# Shaping a nanobody against a TubC docking domain protein

The starting design is a nanobody of 118 residues, modelled against one face of a TubC N-terminal docking domain-containing protein from Halobacillus. All structures and binding effects described here are computed, and none has been measured.

Target sequence: MSAGEIIRLVENEGCSLEAMNGRLKITQGERLDPSLVEWVKKNKAEIVAVLNRDKEAQGIGFLVGLYGSIYMQSLGKRSHVYLEDMSEWWELRRETYTETASYSKILAKGTFPDVLQRASSYFNYIKGVSA

Starting nanobody: QVQLQESGGGLVQAGGSLRLSCAASGTTGKINIMGWYRQAPGKERELVAGIGRSGSTHYADSVKSRFTISRDNAKNTVYLQMNSLKPEDTAVYYCAAYSFDDDLEEYWGQGTQVTVSS

Modelled complex:
Amino acid sequence: MSAGEIIRLVENEGCSLEAMNGRLKITQGERLDPSLVEWVKKNKAEIVAVLNRDKEAQGIGFLVGLYGSIYMQSLGKRSHVYLEDMSEWWELRRETYTETASYSKILAKGTFPDVLQRASSYFNYIKGVSA
Amino acid sequence: QVQLQESGGGLVQAGGSLRLSCAASGTTGKINIMGWYRQAPGKERELVAGIGRSGSTHYADSVKSRFTISRDNAKNTVYLQMNSLKPEDTAVYYCAAYSFDDDLEEYWGQGTQVTVSS
């Protein structure tokens, strides 16, 4: 069971998870199915890593999707930027939607830190151009 | 800190019953989940049953329908009623408690021996 799947199961029980300084807090932990405790114990480091990555993405305006496997930010005008875990790389892309189709452009591929930096630069550029 | 004390283990004939108790003391208000684990010689410790403060329960497949976990909140005590015991249930049984308030914290009792003779 992946860290993302464990996070999903925990949140579906009405709990929330928070990572701070490598520690893992679970709010409303009295609701947690006891069978999930072993999964949380065995995967604590991976869960903390995903939660920290979520915070990094959120820090530049992304919303968290699919329990940390995809991040999204709307640009308006039916365009969205996605940052997605493609297993062997992270992909930054822009998708634009019409009533009948979607159009996709890959902005960057690479490690999460590299692609996140490219997303940050892209968002800063857009903000600087809009006036 | 939380301290856990098990009791109720012993020797029993196959088909018999035992009731284990685990009394929690100390800062028990932070305990979210309590449960029973067991470890037979040469095997890894395994979860037998668990109970959350909200009343949710979980059982290992090997003990389902034979064992019942329950909680007395007033006494901060968790019980494991073990019926239809088999020689395979022979193990040291440990009480465990978990808190998630600041970090995942786990507390363990010293264990109680259960021996089921054929």
């Amino acid at each position: 069971m992946s860290a993302g799947e464990i996070i999903r199961l925990v949140e579906n029980e009405g709990c929330s998870l928070e990572a701070m300084n490598g520690r893992l807090k679970i709010t409303q932990g009295e609701r947690l199915d006891p069978s999930l405790v072993e999964w949380v114990k065995k995967n604590k480091a991976e869960i903390v890593a995903v939660l920290n990555r979520d915070k990094e993405a959120q820090g530049i305006g992304f919303l968290v999707g699919l329990y940390g496997s995809i991040y999204m930010q709307s640009l308006g005008k039916r365009s969205h930027v996605y940052l997605e875990d493609m297993s062997e790389w992270w992909e930054l892309r822009r998708e634009t939607y019409t009533e009948t189709a979607s159009y996709s452009k890959i902005l960057a591929k690479g490690t999460f830190p590299d692609v996140l930096q490219r997303a940050s630069s892209y968002f800063n550029y857009i903000k600087g151009v809009s006036a | 800190q939380v301290q856990l004390q098990e009791s109720g283990g012993g020797l029993v004939q196959a088909g018999g019953s035992l009731r284990l108790s685990c009394a929690a003391s100390g800062t028990t208000g932070k305990i979210n989940i309590m449960g029973w684990y067991r470890q037979a010689p040469g095997k890894e410790r395994e979860l037998v049953a668990g109970i959350g403060r909200s009343g949710s329960t979980h059982y290992a497949d090997s003990v389902k329908s034979r064992f019942t976990i329950s909680r007395d909140n007033a006494k901060n005590t968790v019980y494991l009623q073990m019926n239809s015991l088999k020689p395979e249930d022979t193990a040291v049984y440990y009480c465990a408690a978990y808190s998630f308030d600041d970090d995942l914290e786990e507390y363990w009792g010293q264990g109680t021996q259960v021996t089921v003779s054929s």

Numbering runs sequentially along each chain, without an antibody scheme. The binder's CDR3 loop pairs backbone to backbone with a target strand (Arg23 to Ile26), and its acidic side chains meet target Arg23, Lys41 and Lys44. CDR1 and CDR2 cover a target loop (Gly29 to Asp33) and the start of the following helix, where the binder's framework Tyr37 hydrogen-bonds to Glu38.

Each step makes two substitutions in the reference, the best design so far.

## Step 1

Would serine 54 to glycine with aspartate 103 to asparagine be a predicted gain or loss for binding?

Result: A large loss, with no reliable docking. In the reference, Ser54 of CDR2 hydrogen-bonds to the backbone of target Glu30, and Asp103 of CDR3 forms a salt bridge with target Lys44. Glycine lacks the hydroxyl and asparagine the charge, so either could be responsible.

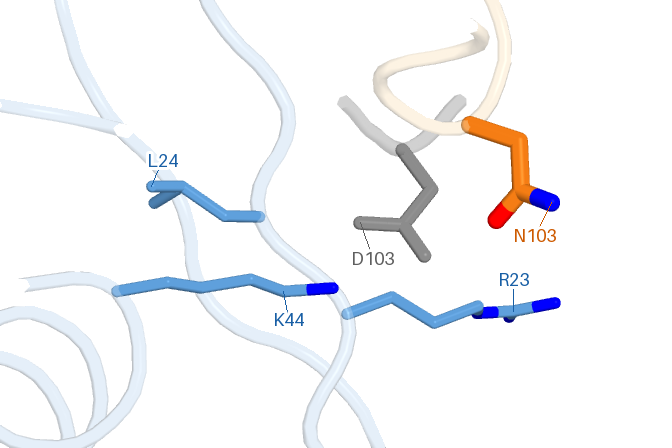
Aspartate 103 to asparagine, overlaid on the reference pose near target Arg23, Leu24 and Lys44, with the old side chain gray, the new one orange and the target blue. Here and below, any dashes link polar atoms that lie close in one sampled model; some don't hold up in repeat predictions, and the text doesn't count them.

## Step 2

Is glycine 50 to phenylalanine with glutamate 106 to aspartate bad news for predicted binding?

Result: Yes, very bad news, as no convincing complex emerges. Gly50 of CDR2 only grazes target Pro34, and there may be no room for a ring. In CDR3, aspartate shortens the side chain that forms a salt bridge with target Lys41.

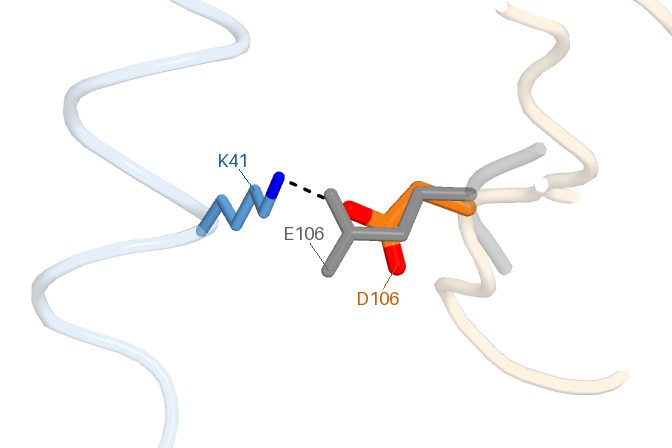
Glutamate 106 to aspartate beside target Lys41.

## Step 3

Would one expect tyrosine 98 to tryptophan with leucine 104 to isoleucine to bind less well than the reference?

Result: No, comparable binding is expected, and the reference stays. Both CDR3 positions remain bulky and largely nonpolar. Trp98 rests against target Val37, as tyrosine does. Ile104 keeps the backbone hydrogen bond to target Leu24, while its side chain trades Lys41 for Leu24 and Val40.

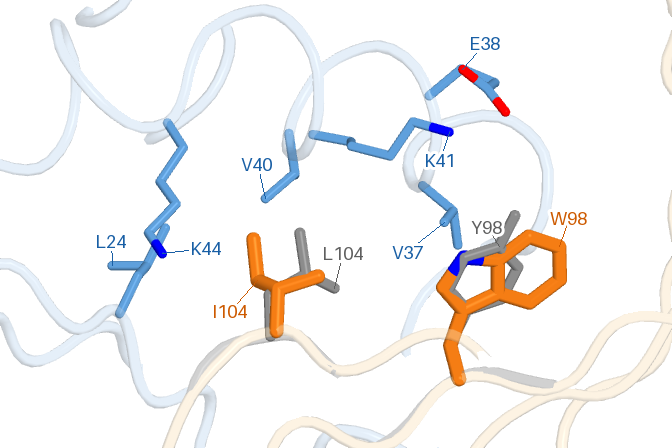
Tyrosine 98 to tryptophan and leucine 104 to isoleucine near target Leu24, Val37, Val40 and Lys41.

## Step 4

What is the predicted effect of glycine 52 to histidine with serine 54 to histidine?

Result: A large loss, and the binder finds no clear placement. Gly52 lightly brushes target Glu30 and Pro34, while Ser54 bonds to the Glu30 backbone. Two rings may crowd this close approach of CDR2.

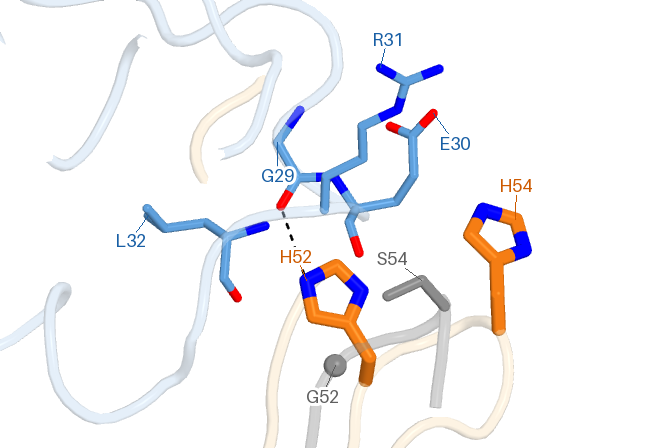
Glycine 52 and serine 54, each to histidine, beside target Gly29 to Leu32.

## Step 5

Would the model count arginine 53 to leucine with histidine 58 to arginine as a gain or a loss?

Result: A large loss, leaving the binding mode unresolved. In CDR2, Arg53 hardly reaches target Glu30, whereas His58 lies against Pro34 and Ser35. A flexible arginine may fit that helix tip less well than a flat ring, though the leucine could also matter.

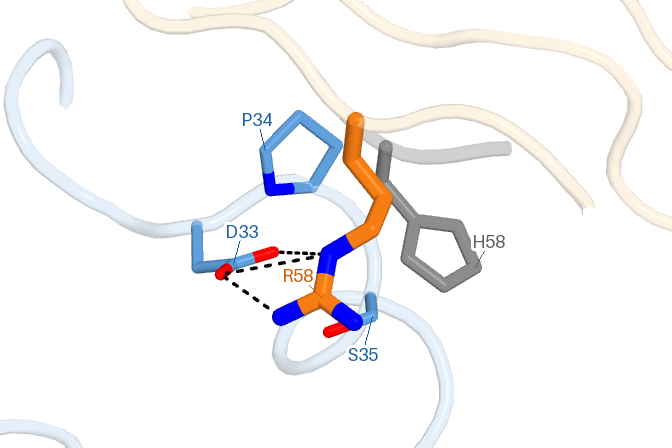
Histidine 58 to arginine near target Asp33, Pro34 and Ser35.

## Step 6

Does asparagine 32 to tryptophan with phenylalanine 100 to histidine spell trouble for predicted binding?

Result: Yes, serious trouble, with no dependable fit. Asn32 of CDR1 sits against target Gly29, where tryptophan may be too large. Phe100 of CDR3 contacts Ile26, Gly29 and Leu32, a nonpolar patch that probably suits the more polar histidine poorly.

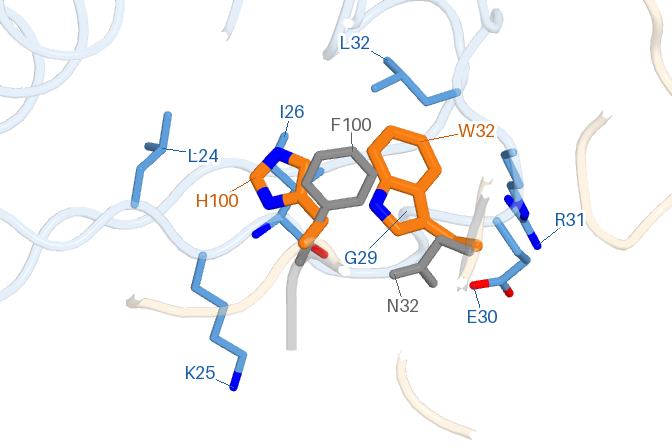
Asparagine 32 to tryptophan and phenylalanine 100 to histidine, overlaid on the reference pose near target Ile26, Gly29 and Leu32.

## Step 7

Is weaker binding predicted for isoleucine 33 to arginine with glycine 50 to isoleucine?

Result: Yes, far weaker binding is predicted, and the model cannot settle on a complex. Ile33 of CDR1 nestles against target Leu32, Pro34 and Val37, an unpromising place for a charge. Added bulk at position 50 accompanies a large loss again, as in step 2, but is not tested alone.

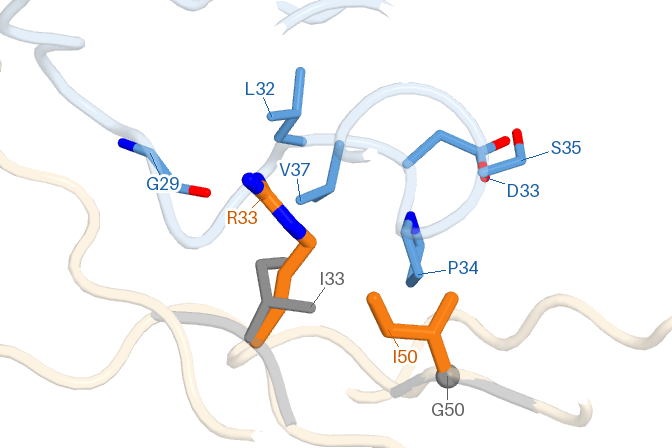
Isoleucine 33 to arginine and glycine 50 to isoleucine, overlaid on the reference pose near target Leu32, Pro34 and Val37.

## Step 8

What effect is predicted for glycine 52 to serine with leucine 104 to valine?

Result: A gain, and this design becomes the reference. Ser52 makes real contact with target Pro34, which glycine only skims. Val104 keeps the backbone bond to target Leu24 and now leans against that residue too, while binder Asn32 reaches target Glu30. Both small side chains may fit more snugly, but their contributions cannot be separated.

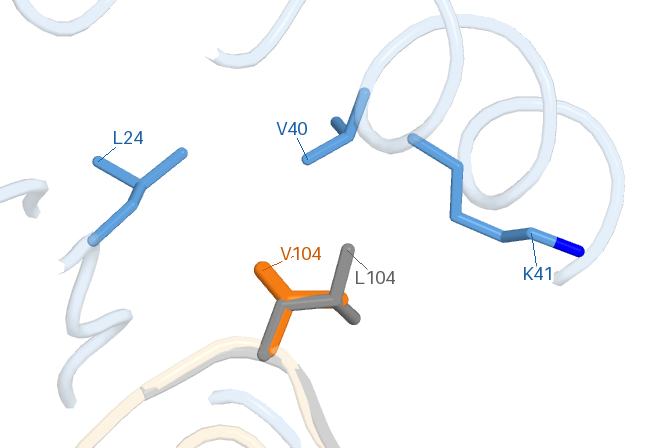
Leucine 104 to valine among target Leu24, Val40 and Lys41.

## Step 9

Would serine 56 to valine with glutamate 106 to aspartate be a gain or a loss in predicted binding?

Result: A gain, so both substitutions join the reference. Ser56 of CDR2 scarcely meets the target, whereas valine offers nonpolar surface to Arg31. Asp106 still touches target Lys41, without the salt bridge.

The wider interface shifts too. Binder His58 gains a hydrogen bond to Asp33, Leu47 meets Ser35 and Tyr98 meets Glu38, while CDR1 loses contacts with Gly29, Glu30 and Leu32. Since Asp106 is tolerated here, Phe50 looks the likelier problem in step 2.

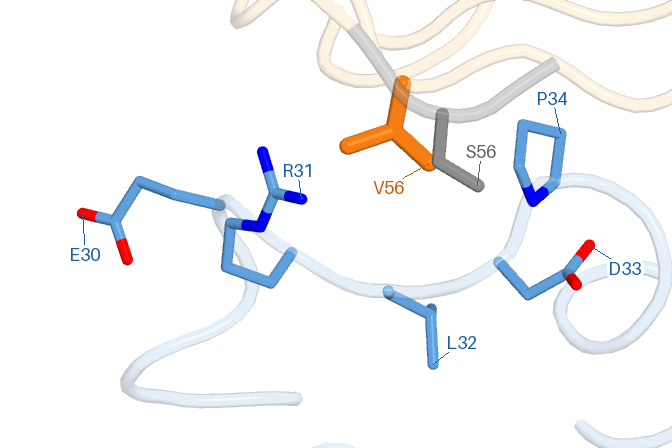
Serine 56 to valine beside target Glu30 to Pro34.

## Step 10

Is serine 54 to aspartate with aspartate 103 to glutamate bad news in the prediction?

Result: Yes, a large loss, without a trustworthy arrangement. Asp54 would bring negative charge close to target Glu30. Glu103 keeps its charge, but its extra length may upset the contacts with target Arg23, Leu24 and Lys44.

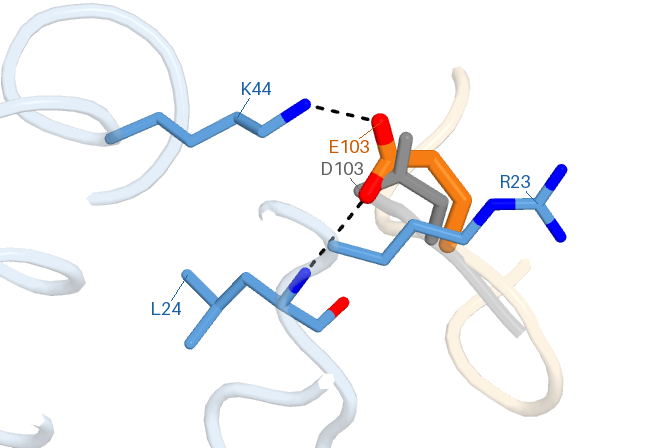
Aspartate 103 to glutamate near target Arg23, Leu24 and Lys44.

## Step 11

Would one anticipate poorer predicted binding from arginine 53 to tyrosine with aspartate 102 to tyrosine?

Result: Yes, weaker binding is predicted. Tyr53 gains contact with target Glu30. In CDR3, Tyr102 lies against target Arg23 and hydrogen-bonds to it, but the salt bridge is gone. Binder Tyr37 and His58 lose their hydrogen bonds, and new links from binder Lys30 and Ser52 to Glu30 apparently do not compensate.

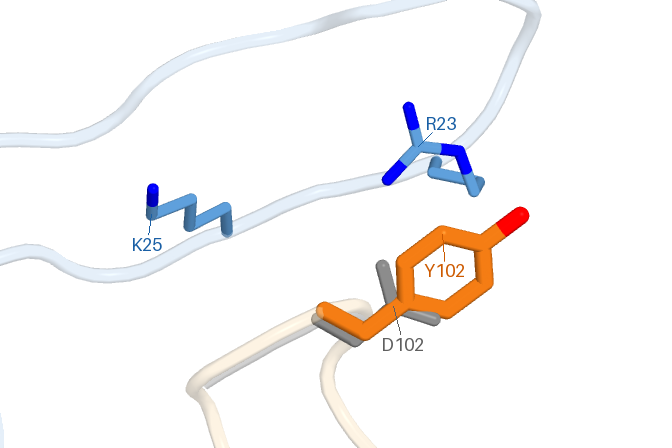
Aspartate 102 to tyrosine near target Arg23 and Lys25.

## Step 12

What does the model expect from arginine 53 to tyrosine with aspartate 101 to glutamate?

Result: No real change in predicted binding, so the reference stays. Tyr53 makes no lasting contact here, and CDR3 position 101 remains at the fringe, near target Lys25. Binder His58 loses its bond to Asp33 at little apparent cost. That Tyr53 is tolerated hints that Tyr102 is the difficulty in step 11.

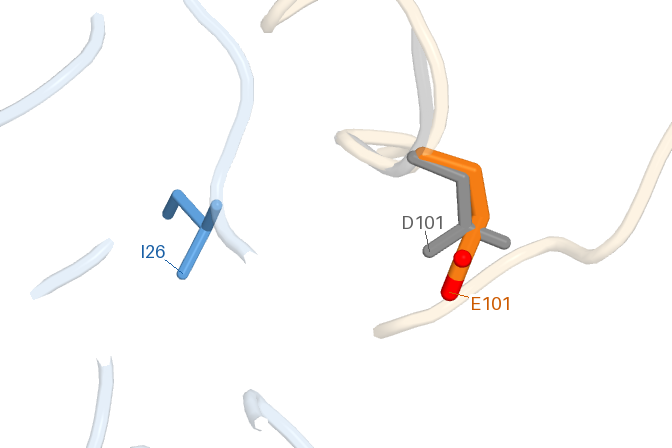
Aspartate 101 to glutamate near target Ile26.

## Step 13

Would isoleucine 33 to valine with tyrosine 98 to threonine bring a computed gain or loss?

Result: A loss. Val33 still meets target Pro34 and Val37. Thr98 hydrogen-bonds to Lys41 but gives up the ring's contact with Val37 and Glu38. Elsewhere, new hydrogen bonds form while binder Leu47, His58 and Val104 each lose a contact. The added polar links seem a poor exchange for the lost packing.

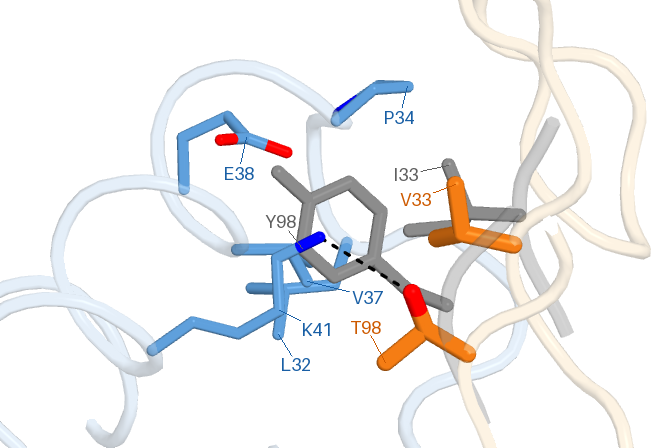
Isoleucine 33 to valine and tyrosine 98 to threonine near target Pro34, Val37, Glu38 and Lys41.

## Step 14

Is tyrosine 98 to leucine with aspartate 101 to glycine bad news for modelled binding?

Result: Yes, very much so, and no credible docking remains. Leucine may cover target Val37 and Glu38 less well than a ring. Asp101 has little contact to lose, but glycine could loosen CDR3 beside the paired strand.

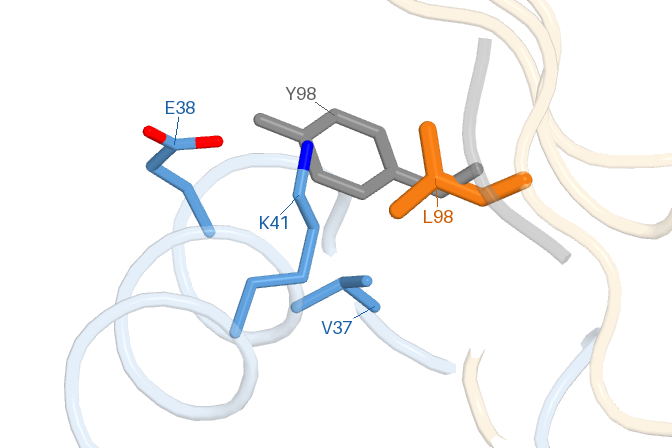
Tyrosine 98 to leucine near target Val37, Glu38 and Lys41.

## Step 15

Would one expect phenylalanine 100 to serine with aspartate 101 to glutamate to bind less well than the reference?

Result: Yes, much weaker binding is predicted, with the binder's position left uncertain. Serine cannot fill the space Phe100 occupies among target Ile26, Gly29, Leu32 and Val37. Glu101 is tolerated in step 12, which makes the missing ring the likelier cause.

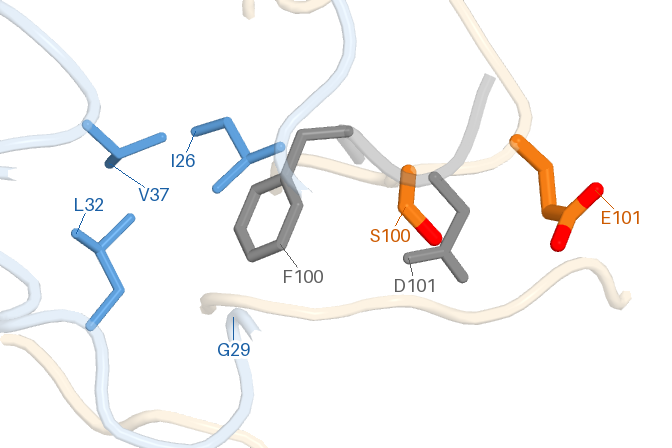
Phenylalanine 100 to serine and aspartate 101 to glutamate, overlaid on the reference pose near target Ile26, Gly29, Leu32 and Val37.

## Step 16

What is the predicted effect of serine 54 to glycine with aspartate 102 to proline?

Result: A large loss, with no well-defined complex. Glycine removes the hydroxyl facing target Glu30. Proline removes the charge paired with target Arg23 and may also distort the CDR3 backbone.

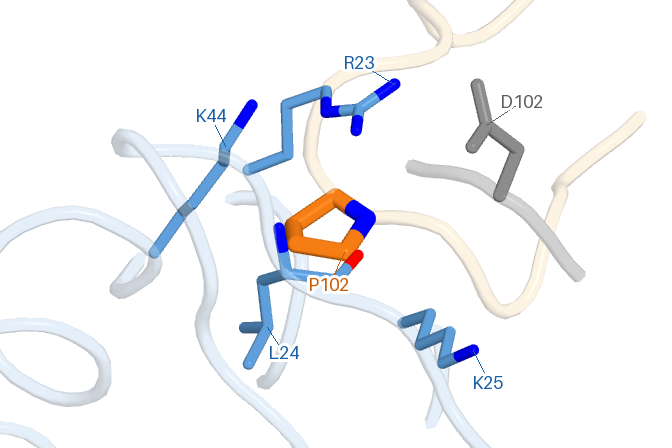
Aspartate 102 to proline, overlaid on the reference pose near target Arg23, Leu24, Lys25 and Lys44.

## The best design and what the target wants

The best design comes from step 9 and carries glycine 52 to serine, serine 56 to valine, leucine 104 to valine and glutamate 106 to aspartate. It is predicted to bind far better than the start, with moderate confidence in the modelled interface.

Final nanobody: QVQLQESGGGLVQAGGSLRLSCAASGTTGKINIMGWYRQAPGKERELVAGISRSGVTHYADSVKSRFTISRDNAKNTVYLQMNSLKPEDTAVYYCAAYSFDDDVEDYWGQGTQVTVSS

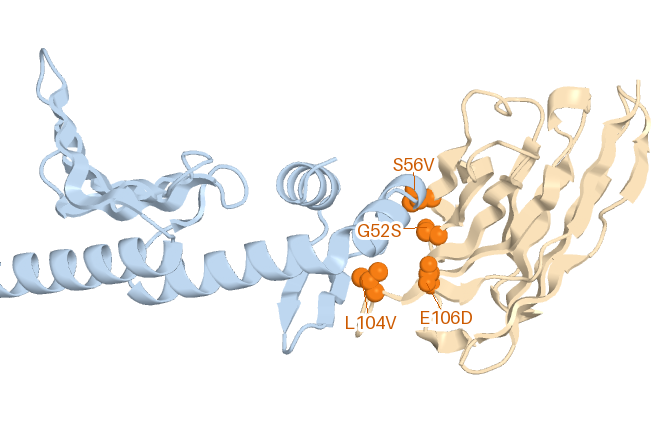
The final complex, with the target pale blue, the binder pale orange and the substituted side chains as orange spheres.

Because substitutions come in pairs, the lessons for single positions are inferences. The predictions favor a CDR3 that pairs with the backbone of target Leu24 and Ile26, with Asp102 and Asp103 meeting Arg23 and Lys44. Nonpolar contact comes from binder Phe100 beside Ile26 and Leu32, Val104 beside Leu24 and Val40, and Ile33 beside Pro34 and Val37. An aromatic ring at 98 also suits Val37.

In CDR2, they favor small residues close to the target (Gly50, Ser52 and Ser54), with Val56 against Arg31 and His58 at the helix tip. Framework Tyr37 and Arg45 supply partners for target Glu38. Binder positions 53, 101 and 106 tolerate some change.

The predictions argue against bulk at 50 or 52, charge at 33, polar side chains at 100, loss of the ring at 98, and replacing Ser54, Asp102 or Asp103.